Side-chain replacements in a minibinder against a Desulfovermiculus coiled coil protein

A leucine near the end of a highly charged helix is the most distinctive residue of this site on a coiled coil domain-containing protein from Desulfovermiculus. A second leucine lies one turn earlier, and acidic residues line much of the remaining helix. An 86-residue minibinder faces this surface with its helices 2 and 3. Binding was never measured, and all structures and effects described here come from a predictive model.

Target sequence: MRTREEYIQDLKEKLDELNSKIDELQLQGKLAEMESRQEYEQQVQKFTDRRDEILERLNKMRDSSDEAWEDLRKGVDQAWSHLKEAFEQARSHFK

Starting binder: SSPAEEAGLTPEERRERRRQIRRRENKQERLISARRFMTDGQLKLSALQQRLAASSDGAERAELQAQIAEVQEYLREVEEYRRRIQ

Predicted structure:
Amino acid sequence: MRTREEYIQDLKEKLDELNSKIDELQLQGKLAEMESRQEYEQQVQKFTDRRDEILERLNKMRDSSDEAWEDLRKGVDQAWSHLKEAFEQARSHFK
Amino acid sequence: SSPAEEAGLTPEERRERRRQIRRRENKQERLISARRFMTDGQLKLSALQQRLAASSDGAERAELQAQIAEVQEYLREVEEYRRRIQ
């Protein structure tokens, strides 16, 4: 069983890993044809914004009651799952 | 981690070891990606340099030189990304 602090730490590490992949997507966009570069930049900004939203939810979870944090965790799990899937689909598109 | 390697560890110690393994795997994946990015840029640079060597048109040469500068900057950024992994 994970404590709240262990859950927050684990998810922050997953977000750090995603951050690295977003950086890679940005680098890939710099070598891309000019017509594609704006699409890369828009995707990078979109994923960065969604990552920041999850980080904000994790910060709120740290200060929540024991009764509230489990519902917050479920919402964060769903947001993370959707972000991960959307990012992998976008990464596959640019290959 | 194998069951034998986890014998004698607390649940917290098992979670920390799995986190450490994941960190190592992520670093390895990022280094592989950085090497691919470097290879891609080096190949594009070589192709542009070959075209520049074969060109006598001033406008074409100026455009190729601009593209070469962009790829050289890209390669510096990939190297900086690689250094941050370590």
């Amino acid at each position: 069983m994970r404590t709240r602090e262990e859950y927050i730490q684990d998810l922050k590490e997953k977000l750090d890993e995603l951050n690295s992949k977003i950086d890679e997507l940005q680098l890939q966009g710099k070598l891309a044809e000019m017509e594609s570069r704006q699409e890369y930049e828009q995707q990078v900004q979109k994923f960065t914004d969604r990552r920041d939203e999850i980080l904000e939810r994790l910060n709120k979870m740290r200060d929540s009651s024991d009764e509230a944090w489990e519902d917050l965790r479920k919402g964060v799990d769903q947001a993370w799952s959707h972000l991960k899937e959307a990012f992998e689909q976008a990464r596959s598109h640019f290959k | 981690s194998s069951p034998a390697e986890e014998a004698g560890l607390t649940p917290e110690e098992r979670r920390e070891r799995r986190r450490q393994i994941r960190r190592r795997e992520n670093k390895q994946e990022r280094l592989i990606s950085a090497r691919r990015f470097m290879t891609d840029g080096q190949l594009k640079l070589s192709a542009l340099q070959q075209r520049l060597a074969a060109s006598s048109d001033g406008a074409e040469r100026a455009e190729l030189q601009a593209q070469i500068a962009e790829v050289q900057e890209y390669l510096r950024e990939v190297e900086e990304y690689r250094r941050r992994i370590q």

Each step is compared with the parent sequence, the best design up to that point. Replacements are carried forward only where stated.

Step 1, S33->L in helix 2, is strongly disfavored by the calculation. Serine only grazes target E24, whereas leucine packs against it. Binder V71 loses its contact with target L31, however, and binder K44 its hydrogen bond to that residue's backbone. These distant losses may outweigh the local gain.

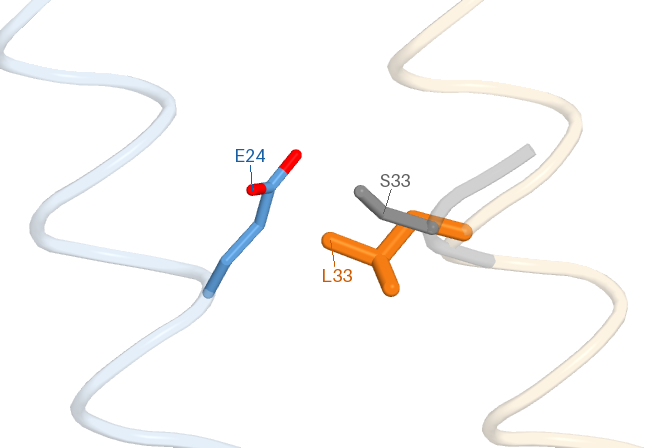
S33->L beside target E24, with the old side chain in gray, the new one in orange and target residues in blue. In every panel, a dashed line is a polar contact in that particular model; the discussion ignores those that don't recur across predictions.

In step 2, N26->F in helix 2, predicted binding is stronger. Asparagine reaches only target E17, while phenylalanine also lies against S20 and K21. The ring probably benefits from covering the nonpolar stems of these polar side chains. Binder R19 gains a salt bridge to target E6, and binder R30 leaves target S20. F26 enters the parent sequence.

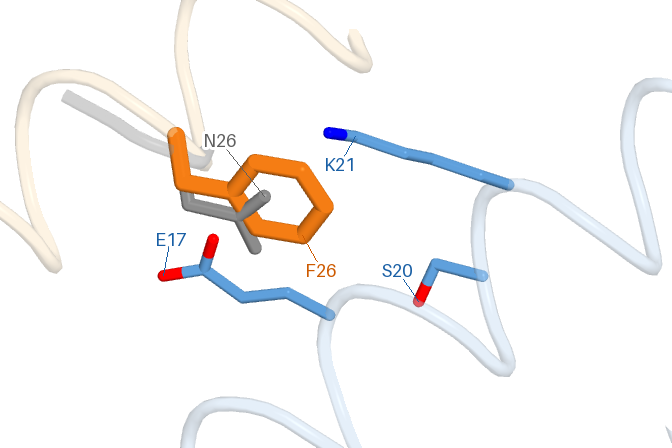
N26->F with target E17, S20 and K21.

Step 3 combines R15->I and F37->I, both in helix 2, and is predicted to be neutral. I15 packs on target E6 in place of the arginine's salt bridge. I37 keeps the phenylalanine's contacts with target E24 and Q28 but misses L27. Neither that salt bridge nor the ring appears essential, although opposing effects could cancel.

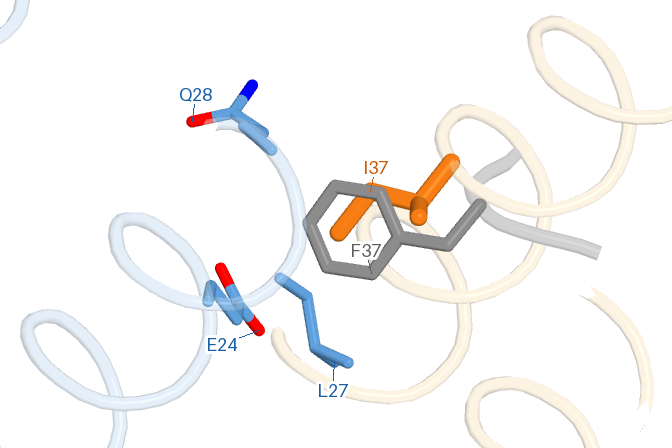
F37->I with target E24, L27 and Q28.

Step 4, Y74->R in helix 3, makes the design far less likely to bind, by the model. Tyrosine spans target L27 and L31. The arginine variant cannot be placed reliably, so its contacts are unknown. A flexible, charged side chain is presumably a poor cover for the two leucines.

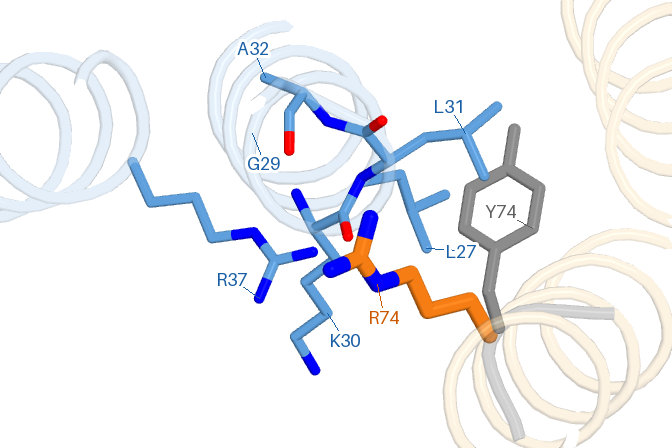
Y74->R, superposed on the parent's pose, near target L27, K30, L31 and R37.

Step 5 pairs V71->W with Y81->N in helix 3, and predicted binding is much weaker. W71 still touches target L31, but binder K44 loses its hold there. N81 retains target L27 while giving up the tyrosine's packing and hydrogen bond with E24. Crowding at one position and lost reach at the other are both plausible causes.

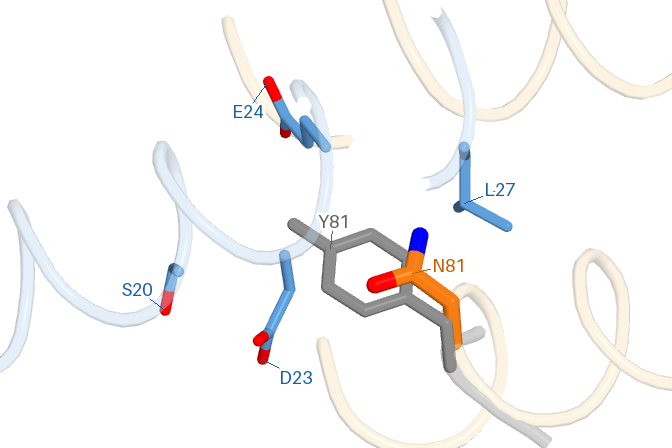
Y81->N with target S20, D23, E24 and L27.

Step 6, F37->W, is predicted to be strongly deleterious. Tryptophan keeps target E24 and L27 but loses Q28, and binder K44 and V78 stop packing on target L31 and L27, respectively. The larger ring may hold the neighboring side chains away from the leucines.

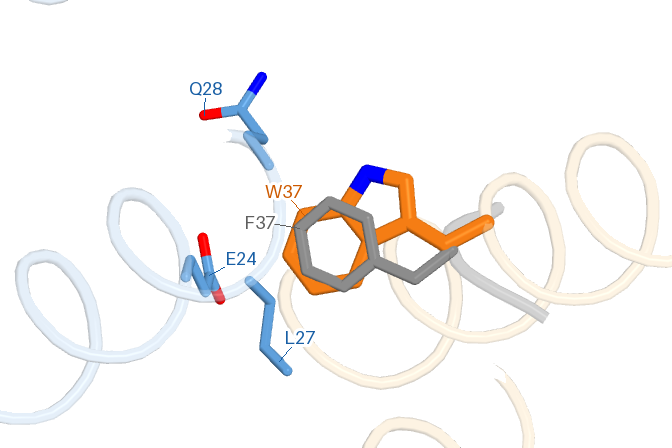
F37->W with target E24, L27 and Q28.

The calculation heavily disfavors step 7, D40->E with K44->V in helix 2. E40 packs on target L31, which aspartate only brushes, but brings its charge near target E35. Valine cannot reproduce the lysine's packing and backbone hydrogen bond at L31 and merely skims target M34 and E35. Repulsion, the lost bond or both could be responsible.

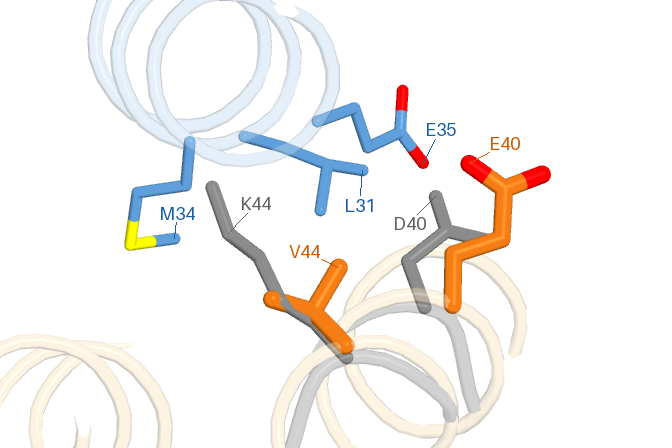
K44->V and D40->E near target L31, M34 and E35, with the old binder superposed on the new pose.

Step 8, S33->E with E77->Q in helix 3, leaves predicted binding essentially unchanged. E33 packs on target E24 despite their like charges, so added length alone is unlikely to explain step 1. Q77 stays against target K30 and exchanges a salt bridge for a hydrogen bond, apparently an adequate substitute here.

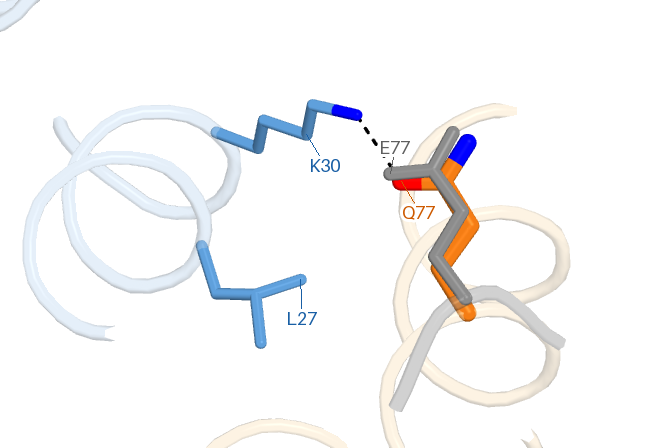
E77->Q with target L27 and K30.

In step 9, D40->F with V78->Y in helix 3, predicted binding is far weaker. F40 makes as little contact with target L31 as aspartate does. Y78 keeps the valine's contact with target L27 and adds a hydrogen bond to E24, while binder F37 loses E24. The rings at 37 and 78 may compete for space, although F40 could also contribute.

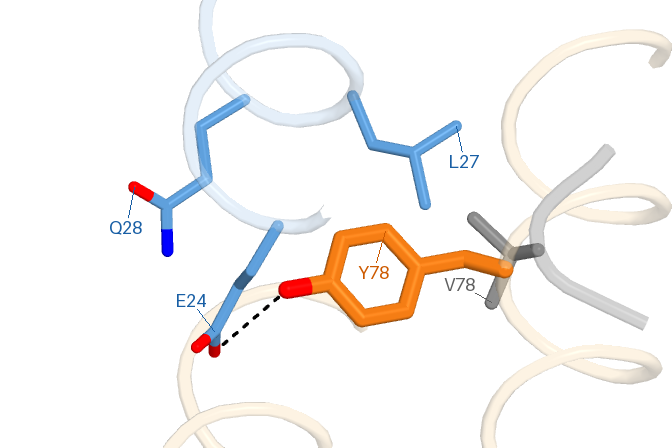
V78->Y with target E24, L27 and Q28.

Step 10, F37->L with T39->S in helix 2, is predicted to be beneficial. Leucine keeps target E24 and Q28 and releases L27. Binder R30 regains target S20, and binder Y81 adds a hydrogen bond to the backbone of S20. A smaller residue at 37 may let the helices settle together, but isoleucine brought no net gain in step 3. Position 39 has no stable target contact before or after, yet its share cannot be separated. Both replacements join the parent sequence.

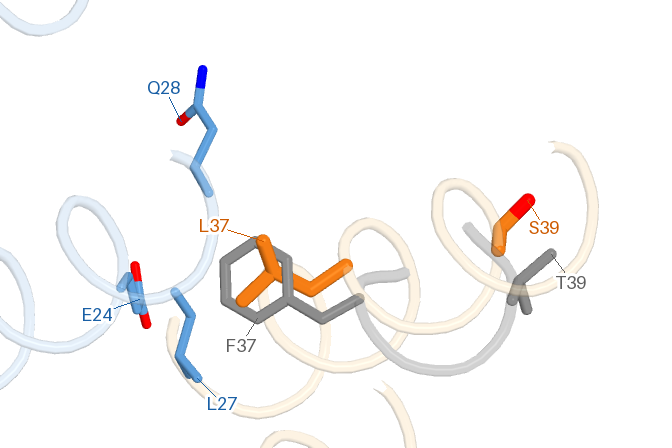
F37->L and T39->S, shown with target E24, L27 and Q28.

Step 11, S33->H with Y81->E, yields a design much less likely to bind, by the model. Histidine, like serine, hardly meets target E24. Glutamate forfeits the tyrosine's hydrogen bonds to target S20 and E24 and its packing on E24 and L27, and sets a negative charge beside E24. This seems the likelier cause, though it is not tested alone.

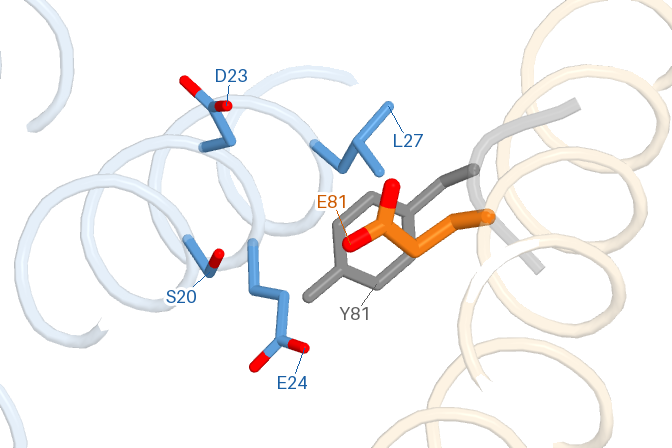
Y81->E with target S20, D23, E24 and L27.

Step 12, E12->Y in helix 2, is neutral in the calculation. Both side chains make only marginal contact with target E6, which suggests that the position is too peripheral to matter much.

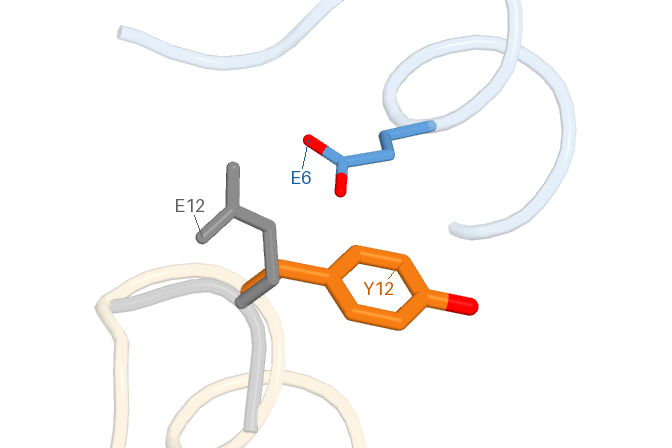
E12->Y beside target E6.

Predicted binding is also about level in step 13, F26->H. In the current parent, phenylalanine packs on target E17 and S20, and histidine keeps only E17. Together with step 2, this suggests that a flat ring against E17 matters more than high hydrophobicity.

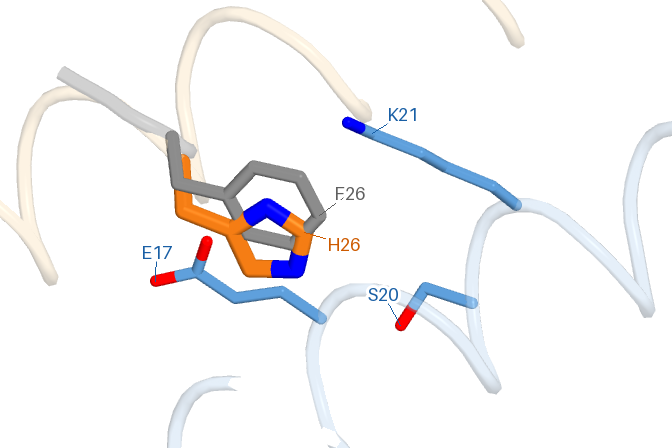
F26->H with target E17, S20 and K21.

Step 14, R15->F with Y81->V, is disfavored by the calculation. F15 packs on target E6 and Q9, replacing the arginine's salt bridge to E6 and contact with R2. Valine loses the tyrosine's hydrogen bonds and scarcely reaches target L27. Because step 3 tolerated the loss of R15, position 81 is the more probable source.

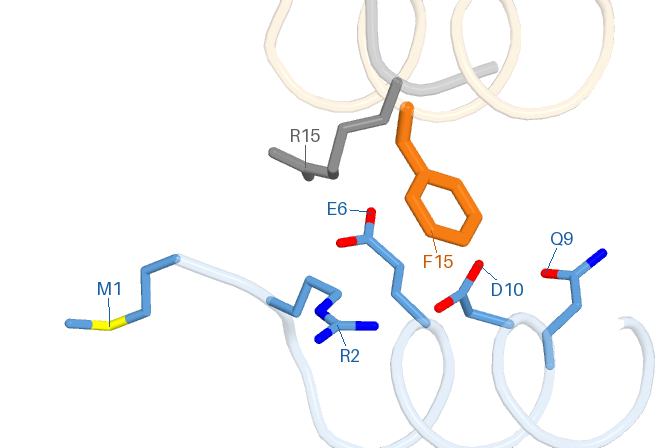
R15->F with target R2, E6, Q9 and D10.

Step 15, E70->D with V78->W in helix 3, is predicted to be highly deleterious. The shorter aspartate loses the salt bridge to target R37. Tryptophan extends from target L27 onto E24, and binder L37 loses E24. This resembles the apparent crowding in step 9, but the broken salt bridge may matter as well.

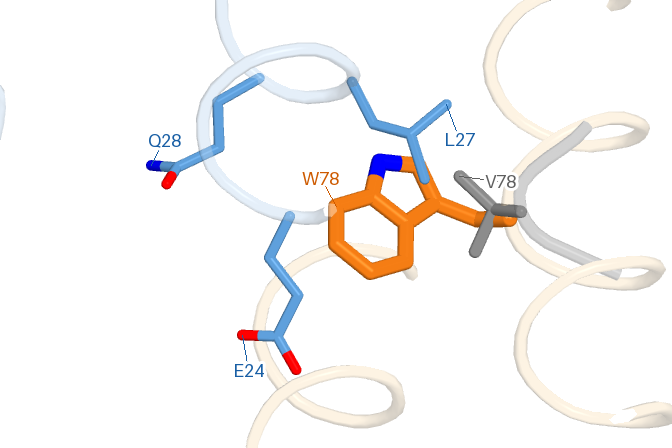
V78->W with target E24, L27 and Q28.

In step 16, G41->A in helix 2 with R84->K in helix 3, predicted binding is weaker. Lysine loses the arginine's slight contact with target D23. Alanine packs on target L31, which glycine only approaches, but binder V71 and V78 lose target L31 and L27, respectively. Even a methyl group may act as a wedge here.

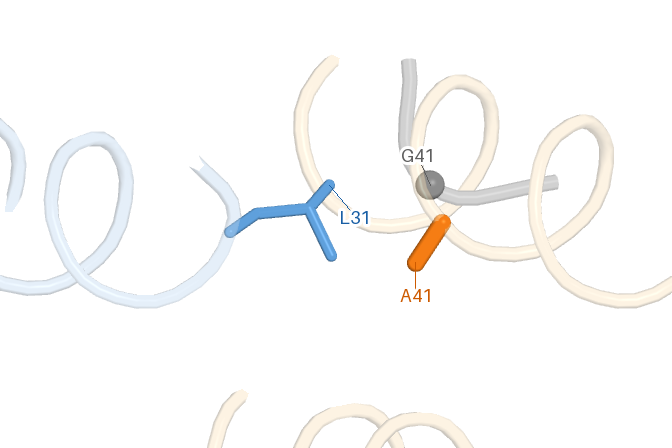
G41->A beside target L31.

The calculation strongly disfavors step 17, R22->Y in helix 2. Arginine forms a salt bridge with target E17, despite lying near the positive K21. Tyrosine packs on E17 and hydrogen bonds to it. The size of the penalty suggests that a neutral contact cannot replace charge pairing at this position.

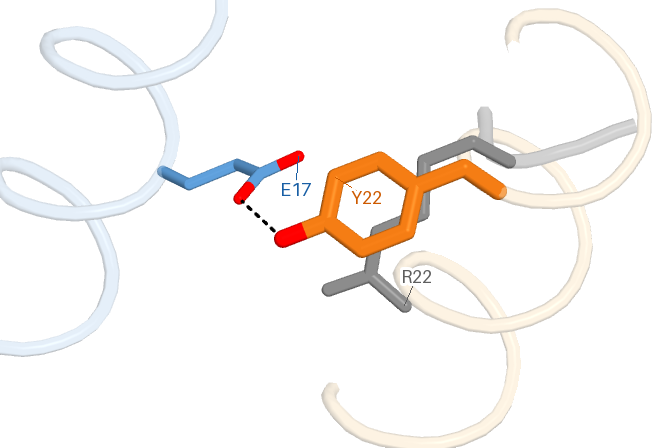
R22->Y beside target E17.

Step 18, L37->Y with E77->Q, gives much weaker predicted binding. Tyrosine keeps target E24 and Q28 and adds a hydrogen bond to E24, but binder R30 and Y81 lose their contacts with target S20. Q77 packs on target K30 without the salt bridge. Since Q77 was tolerated in the step 8 pair, the bulk at 37 is the likelier cause.

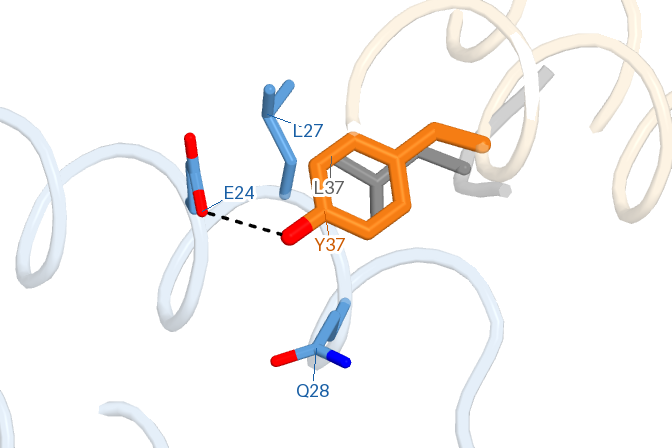
L37->Y with target E24, L27 and Q28.

The best design overall is that of step 10, which carries N26->F, F37->L and T39->S. Its predicted binding is much stronger than that of the starting binder, and its interface is modelled with confidence.

Final binder: SSPAEEAGLTPEERRERRRQIRRREFKQERLISARRLMSDGQLKLSALQQRLAASSDGAERAELQAQIAEVQEYLREVEEYRRRIQ

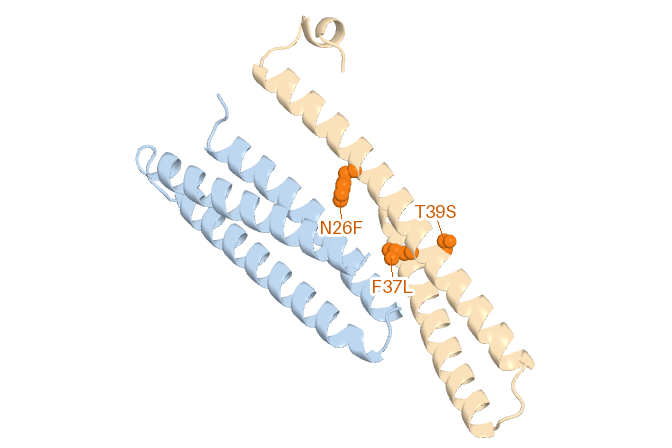
The final complex, with the target in pale blue, the binder in pale orange and side chains that differ from the start as orange spheres.

The predictions favor a binder that covers target L27 and L31 with Y74, flanked by compact V71 and V78, with glycine at 41 and K44 bonded to the backbone of L31. Around target E24 they favor leucine at 37 and tyrosine at 81, which combines packing with hydrogen bonds. Target E17 is best met by a ring at 26 and arginine at 22. Binder R15, R19 and R23 pair with the other acidic residues, and E70 and E77 with target R37 and K30, although positions 15 and 77 appear more tolerant. Much of this evidence comes from paired replacements. Within that limit, the predictions argue against tryptophan or tyrosine at 37 and 78, leucine at 33, arginine at 74, loss of the charge at 22 or the ring at 81, and added bulk near target L31.